User: A tryptophan sits in a loop of this target, a large aromatic side chain among acidic and greasy neighbours. The target is an SRPBCC domain-containing protein from Klugiella sp. YN-L-19, and the binder is an 82-residue helical minibinder. What makes the binder better here?
Target sequence: MTVTAFDKDVDSLTLTFVVELPIGMERAWQFWADPRTLERWWGPPSWPATVTQHDFVPGGSTRYFMTGPDGDTSHGWWTITELEPPRLLAFEDGFSDVDGTPIAEMPTTRARVTFEPLEAGTRMTIASTCASREQFDQLIHMGVEEGMTQALSQLDALIDEEVAREE
Starting binder sequence: DEDEAEEELEERVEFLKELAEKLFKRRARRRRRSGEDVEEEYKALKELVQEMVKELKARSEQGEGIGEVFFQAIVAILNAFQ

Predicted complex (target, then binder):
Amino acid sequence: MTVTAFDKDVDSLTLTFVVELPIGMERAWQFWADPRTLERWWGPPSWPATVTQHDFVPGGSTRYFMTGPDGDTSHGWWTITELEPPRLLAFEDGFSDVDGTPIAEMPTTRARVTFEPLEAGTRMTIASTCASREQFDQLIHMGVEEGMTQALSQLDALIDEEVAREE
Amino acid sequence: DEDEAEEELEERVEFLKELAEKLFKRRARRRRRSGEDVEEEYKALKELVQEMVKELKARSEQGEGIGEVFFQAIVAILNAFQ
């Protein structure tokens, strides 16, 4: 996979990654739809994710946690807002306590993931929009650019494993 | 550059302090309604935040990236209130 663009748009409070994948849209869709696949890349390598709930329908909930090198955990939630398989996934995400209760003091985003066919693959666009400039700045300071870049780099290993498994 | 790095460090330090204060105020309101004393917990929290700020500053002064350590500090604060 190749990240072909990353944009921070202060006017729209939106962070955007454009990624080109050498796989079809249905397979790229499964990177988000299948919880056993999602958990293998959603957390950066130093903070691997475990997805404990993934009700992948409009209005459905996702719950997961990331485990750091010292064993500390960070918990997160999604609320799925739109699904148009295999072209569009939209969700709100944020931080939660261990019981899944949102932590109001932490930033939230509205994410839109779109998939467009290419001659030899898929263009996946991940756009995350914050509700305020304060939340936008908080997310940047938390290292979301670095974390997402590291997470996306793990997709190459998943694609390679998938090819090896089919042989 | 150095000016941008110092400004970024100060913003991240302020974020940690504000997060800890917000979470503590919420905890203290809940504890007061149940009649519990929060003085020792407040002292422990301030010490935790001071230690984390010291680590962030030390890494920044050595020219190291601070994103991972900052995220670890956020997680530690959140976990202190779970």
């Amino acid at each position: 996979m190749t990240v072909t663009a990353f944009d921070k748009d202060v006017d729209s409070l939106t962070l955007t990654f454009v990624v080109e994948l050498p796989i079809g849209m249905e397979r790229a869709w499964q990177f988000w739809a299948d919880p056993r696949t999602l958990e293998r890349w959603w957390g950066p390598p130093s903070w691997p994710a475990t997805v404990t709930q993934h009700d992948f329908v409009p209005g459905g909930s996702t719950r997961y946690f990331m485990t750091g090198p010292d064993g500390d955990t960070s918990h997160g939630w999604w609320t799925i807002t739109e699904l148009e398989p295999p072209r569009l996934l939209a969700f709100e995400d944020g931080f939660s306590d261990v019981d899944g209760t949102p932590i109001a003091e932490m930033p939230t985003t509205r994410a839109r993931v779109t998939f467009e066919p290419l001659e030899a693959g898929t263009r996946m666009t991940i756009a995350s929009t914050c509700a305020s400039r304060e939340q936008f700045d908080q997310l940047i300071h938390m290292g979301v650019e670095e974390g997402m870049t590291q997470a996306l780099s793990q997709l190459d290993a998943l694609i390679d494993e998938e090819v090896a498994r089919e042989e | 550059d150095e000016d941008e790095a110092e400004e970024e460090l100060e913003e991240r330090v302020e974020f940690l302090k504000e997060l800890a204060e917000k979470l503590f105020k919420r905890r203290a309101r809940r504890r007061r309604r149940s009649g519990e004393d929060v003085e020792e917990e407040y002292k422990a929290l301030k010490e935790l935040v001071q230690e984390m700020v010291k680590e962030l500053k030390a890494r920044s002064e050595q020219g190291e990236g601070i994103g991972e350590v900052f995220f670890q500090a956020i997680v530690a604060i959140l976990n202190a209130f779970q």

Advisor: That tryptophan is the target's Trp47. Nearby lie the target's acidic Asp70 and Asp72, a nonpolar patch with Phe95, Ile103 and Met106, and a helix carrying His141 and Met142. In the starting model, the binder covers this surface with its first and third helices. Both the structures and the effects on binding come from a prediction model and how it scores the interface; nothing here is measured.

User: Start with helix 3 of the binder. What does Q72K do?

Advisor: Predicted binding is stronger, so Q72K joins the parent sequence. The binder's Gln72 makes only slight contact with the target's Trp47 and Pro69. Lys72 instead forms a salt bridge with the target's Asp70. The likely reason is charge: a positive side chain suits an acidic neighbour better than a neutral one.

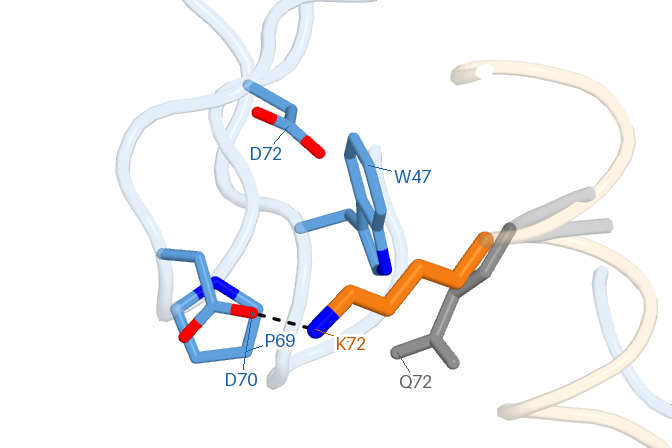
Q72K in close-up, with the old binder side chain in gray, the new one in orange, and the target's Trp47, Pro69, Asp70 and Asp72 in blue. Here and below, any dashes link polar atoms that lie close in one sampled model; the text counts only contacts that most of the models share.

User: The next step pairs R12N on helix 1 with V75A on helix 3. How does the pair fare?

Advisor: The modelled interface deteriorates, and the parent sequence stays as it was. Binder Arg12 hydrogen-bonds to the backbone of the target's His141, while Asn12 only grazes Gln138. Val75 rests against the target's Trp47 and Ser74, and the smaller Ala75 keeps just light contact there. Lost bulk at 75 may contribute, but the two edits came together, so neither can be blamed alone.

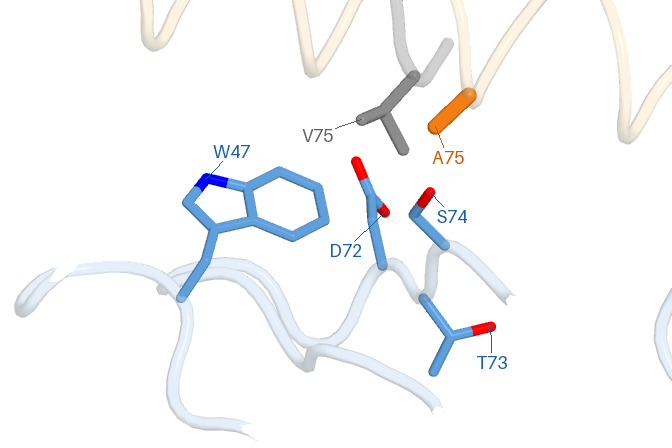
V75A in close-up, with the target's Trp47, Asp72, Thr73 and Ser74.

User: What about E68L, also on helix 3?

Advisor: It is predicted to impair binding, so Glu68 stays. In the parent sequence, the binder's Glu68 hydrogen-bonds to the target's Ser46 and Trp47. Leu68 can't form those bonds through its side chain and touches the same two residues only lightly. Losing the polar contacts probably costs more than the added greasiness returns.

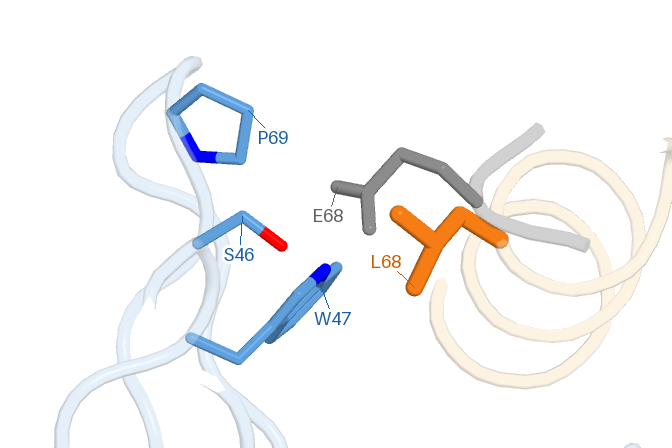
E68L in close-up, with the target's Ser46, Trp47 and Pro69.

User: Near the end of helix 3 is Leu78. Would a bigger side chain, L78W, fit?

Advisor: Computed binding goes down sharply, and the edit is dropped. Leu78 of the binder nestles against the target's Ile103 and Met106. With Trp78, the model no longer settles on a trustworthy placement for the binder, so there are no contacts worth reading. Tryptophan is also nonpolar, which makes its size the likelier problem.

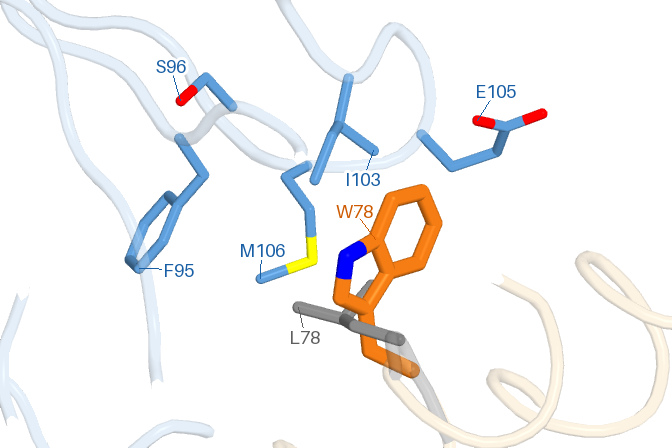
L78W in close-up, with the target's Phe95, Ser96, Ile103, Glu105 and Met106.

User: Back to position 12 on helix 1. What happens with R12M alone?

Advisor: This edit is predicted to improve binding, and Met12 enters the parent sequence beside Lys72. The hydrogen bond from the binder's Arg12 to the backbone of the target's His141 goes, and Met12 lies against His141 instead. A nonpolar side chain seems to suit that spot. It also means that losing Arg12's hydrogen bond need not be harmful, which matters when reading the earlier R12N pair.

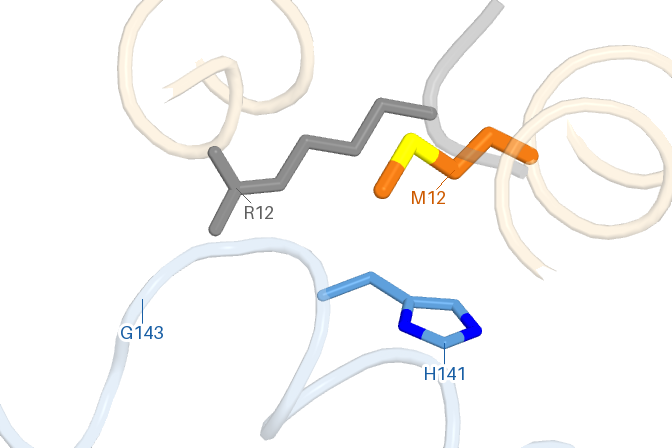
R12M in close-up, with the target's His141 and Gly143.

User: And a charged side chain at 78, L78R?

Advisor: Predicted binding is far weaker, so the parent sequence keeps Leu78. There it meets the target's Phe95, Ile103 and Met106, all nonpolar. Arg78 leaves the model without a reliable placement for the binder. A positive charge facing a greasy patch is a plausible cause.

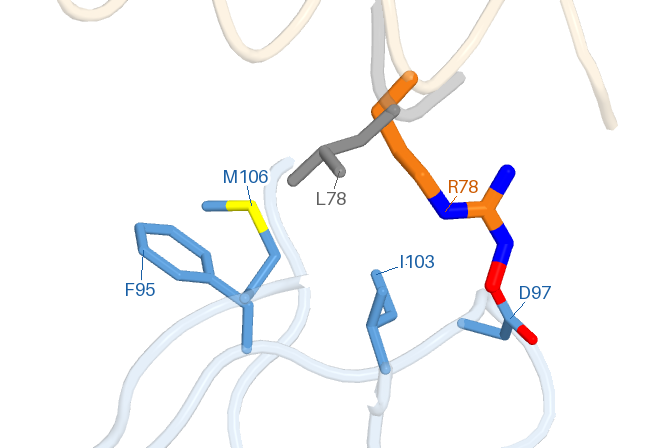
L78R in close-up, with the target's Phe95, Asp97, Ile103 and Met106.

User: Glu11 sits on helix 1, one residue before Met12. What does E11A do?

Advisor: Computed binding hardly moves, and the edit isn't carried forward. The binder's Glu11 contacts and hydrogen-bonds to the target's His141, but it also sits near Asp137, which has the same negative charge. Ala11 gives up both the bond and the clash of charges, which may roughly cancel. Binder Glu8 also picks up a hydrogen bond to His141.

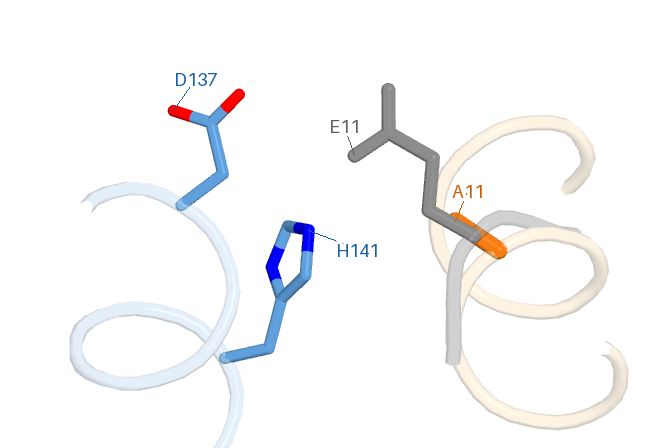
E11A in close-up, with the target's Asp137 and His141.

User: Now two edits at once: K22L on helix 1 and G65N in the loop before helix 3.

Advisor: The modelled interface neither improves nor deteriorates appreciably, so the parent sequence is unchanged. Binder Lys22 lies along the target's Glu105, and Leu22 touches it only lightly. Asn65 gains a hydrogen bond to the target's Glu146, where Gly65 had no steady contact. The gain and loss may offset each other, though the pair can't show that.

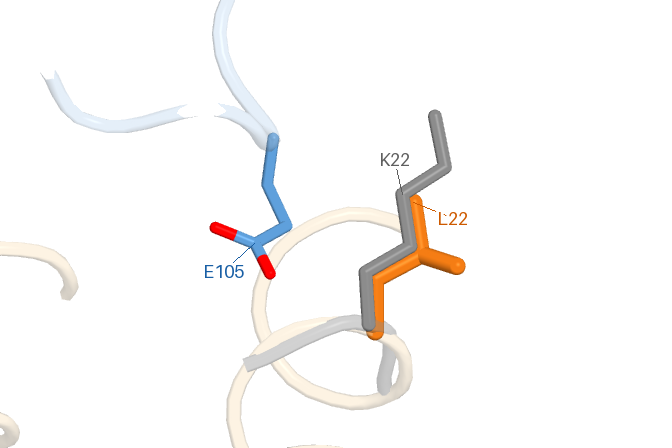
K22L in close-up, with the target's Glu105.

User: Helix 3 again: what does A76K do?

Advisor: Predicted binding is stronger, and Lys76 joins the parent sequence with Lys72 and Met12. The binder's Ala76 has no steady contact with the target, whereas Lys76 forms a salt bridge with the target's Asp72. As at position 72, opposite charges are the probable reason.

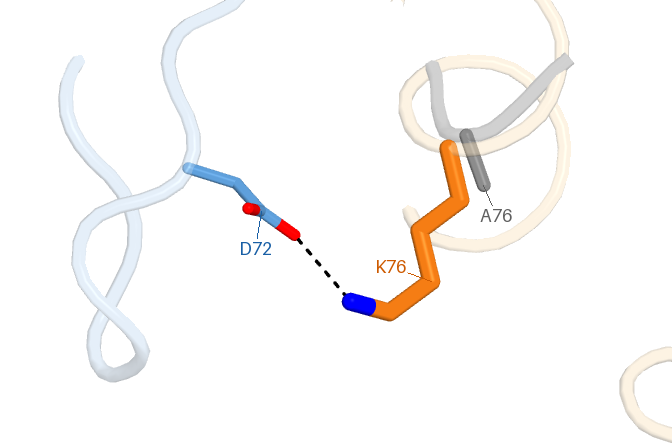
A76K in close-up, with the target's Asp72.

User: What does L23H do on helix 1?

Advisor: It leaves computed binding about level, and Leu23 is kept. The binder's Leu23 rests on the target's Glu105, and His23 finds no steady partner. Elsewhere contacts shift both ways: Lys76 adds a salt bridge with Asp70, while Glu11 loses its hydrogen bond to His141. Position 23 itself appears to matter little here.

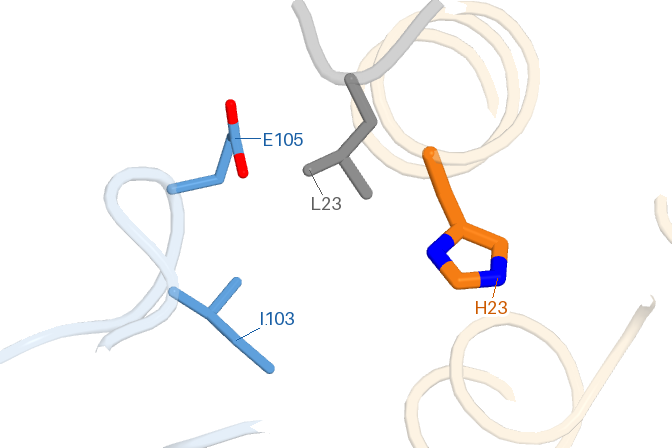
L23H in close-up, with the target's Ile103 and Glu105.

User: Position 75 has been seen only within a pair. What about V75H alone?

Advisor: The modelled interface deteriorates badly, so Val75 remains. In the parent sequence it lies against the target's Trp47 and Ser74. His75 gains a hydrogen bond to Ser74 and reaches Phe95, but loses Trp47, and the binder's neighbouring Phe71 loses Met66 and Phe95. A larger, more polar side chain probably fits this spot poorly, and the new hydrogen bond doesn't make up for it.

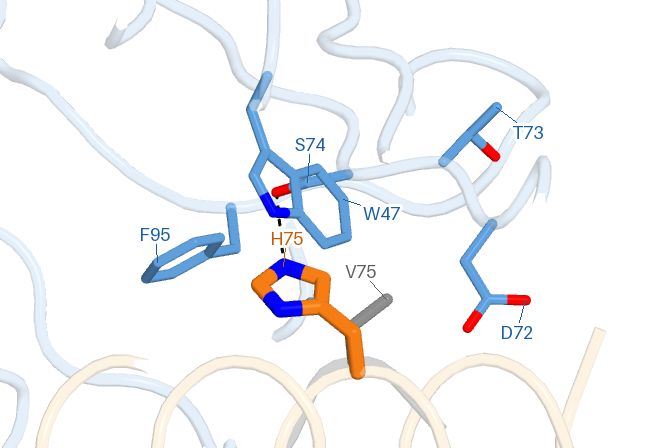
V75H in close-up, with the target's Trp47, Asp72, Thr73, Ser74 and Phe95.

User: Next, G67S and I74V together, both on helix 3?

Advisor: The pair is predicted to improve binding, and both edits enter the parent sequence. The binder's Gly67 only brushes the target's helix, while Ser67 hydrogen-bonds to the backbone of His141. Val74 keeps Ile74's contact with the target's Met106 but gives up Met142. The added hydrogen bond is a reasonable explanation, yet the credit can't be divided between the edits.

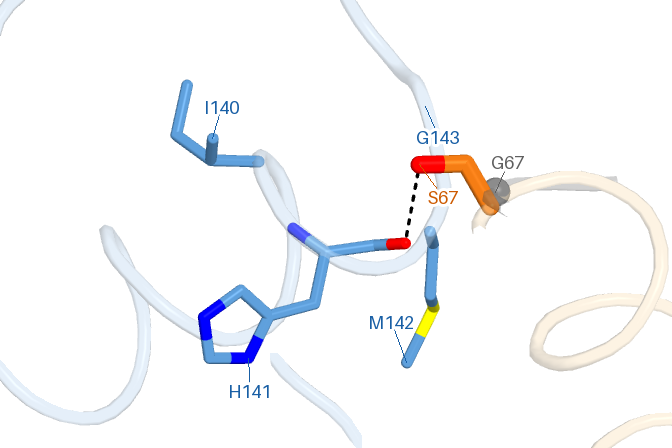
G67S in close-up, with the target's Ile140, His141, Met142 and Gly143.

User: How do K22L and L23H behave as a pair?

Advisor: Computed binding goes down, and neither edit is kept. Leu22 still lies against the target's Glu105, but His23 loses Leu23's light contact with Ile103 and Glu105, and the binder's Leu19 also comes away from Glu105. Replacing Lys22 removes a positive charge near an acidic residue, which may hurt, but the pair doesn't isolate it.

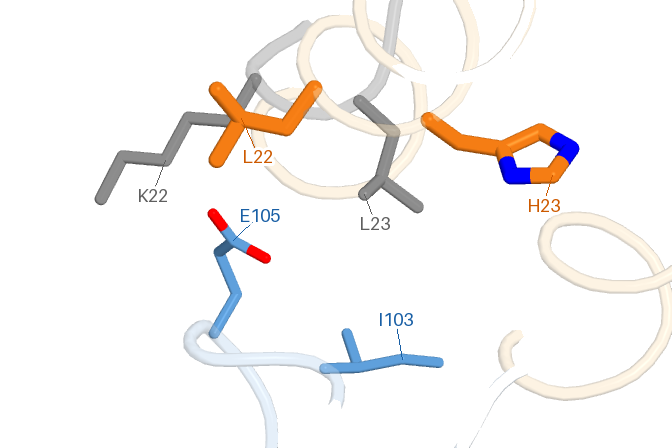
K22L and L23H in close-up, with the target's Ile103 and Glu105.

User: And L23H with G65N?

Advisor: Predicted binding is essentially unchanged, so the parent sequence stands. The binder's His23 brushes the target's Asp97 instead of Ile103 and Glu105, and Asn65 lightly meets Glu146. Both changes swap little for little.

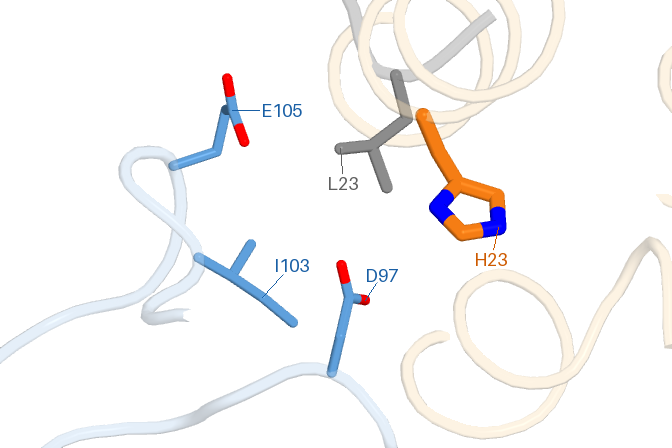
L23H in close-up, with the target's Asp97, Ile103 and Glu105.

User: Does G65N do anything by itself?

Advisor: No clear change is predicted, and Gly65 stays. Asn65 makes only slight contact with the target's Glu146, which fits an edit at the margin of the interface.

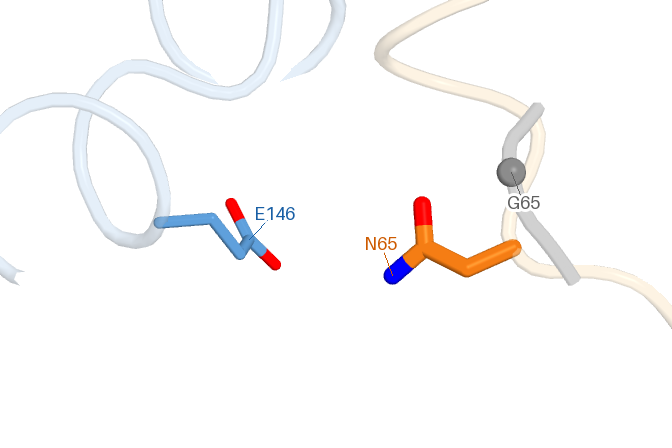
G65N in close-up, with the target's Glu146.

User: What if L23H is combined with F70L on helix 3?

Advisor: The predicted interface is weaker, and both edits are dropped. Leu70 still meets the target's His141 and Met142, as Phe70 does, so the listed contacts don't explain the drop. Since L23H makes little difference alone or with G65N, suspicion falls on losing the aromatic ring at 70, though F70L is never seen alone.

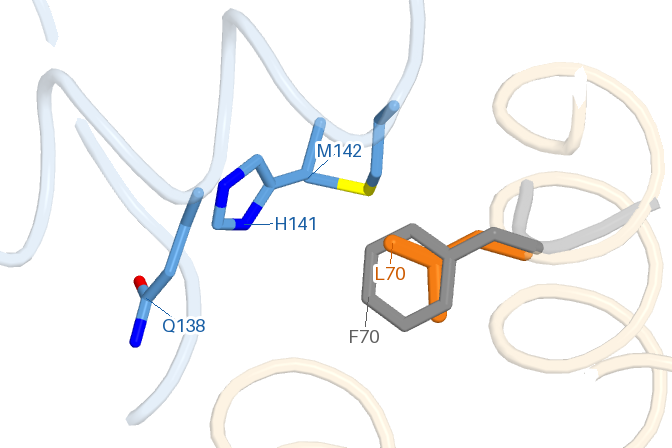
F70L in close-up, with the target's Gln138, His141 and Met142.

User: Which sequence comes out best, and what does it teach?

Advisor: The best is the parent sequence as it now stands, with Q72K, R12M, A76K, G67S and I74V. Its predicted binding is far stronger than the starting binder's.
Best binder sequence: DEDEAEEELEEMVEFLKELAEKLFKRRARRRRRSGEDVEEEYKALKELVQEMVKELKARSEQGEGISEVFFKAVVKILNAFQ

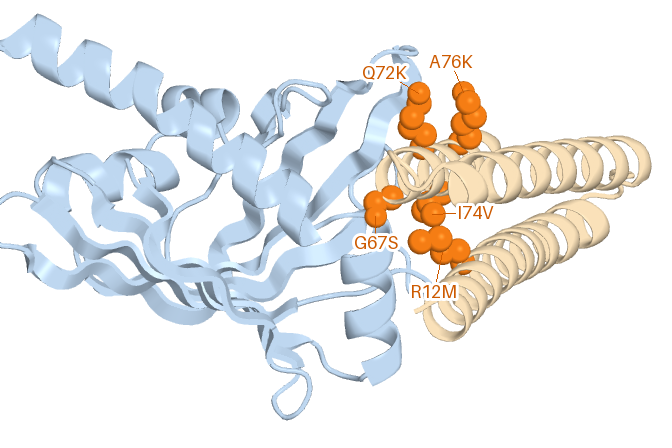
The whole modelled complex, with the target in pale blue, the binder in pale orange, and the side chains that differ from the start as orange spheres.

User: So what does this target want from a binder?

Advisor: The predictions favor a nonpolar core on helix 3, ringed by matched charges. Leucine suits position 78, against the target's Ile103 and Met106; both tryptophan and arginine fail badly there. Valine suits 75, beside Trp47: histidine is much worse, and alanine is doubtful because it was only tried in a losing pair. Phenylalanine looks worth keeping at 70, with similar doubt, and Phe71 covers Trp47 but was never varied.

Around that core, lysines at 72 and 76 answer the target's Asp70 and Asp72, and Glu68 is better kept than replaced by leucine. Near His141, methionine at 12 is favored over arginine, and serine at 67 looks helpful, though it arrived together with I74V. Positions 11, 23 and 65 tolerate the edits tried, so they offer little to gain. Above all, avoid oversized or charged side chains at 78 and polar bulk at 75.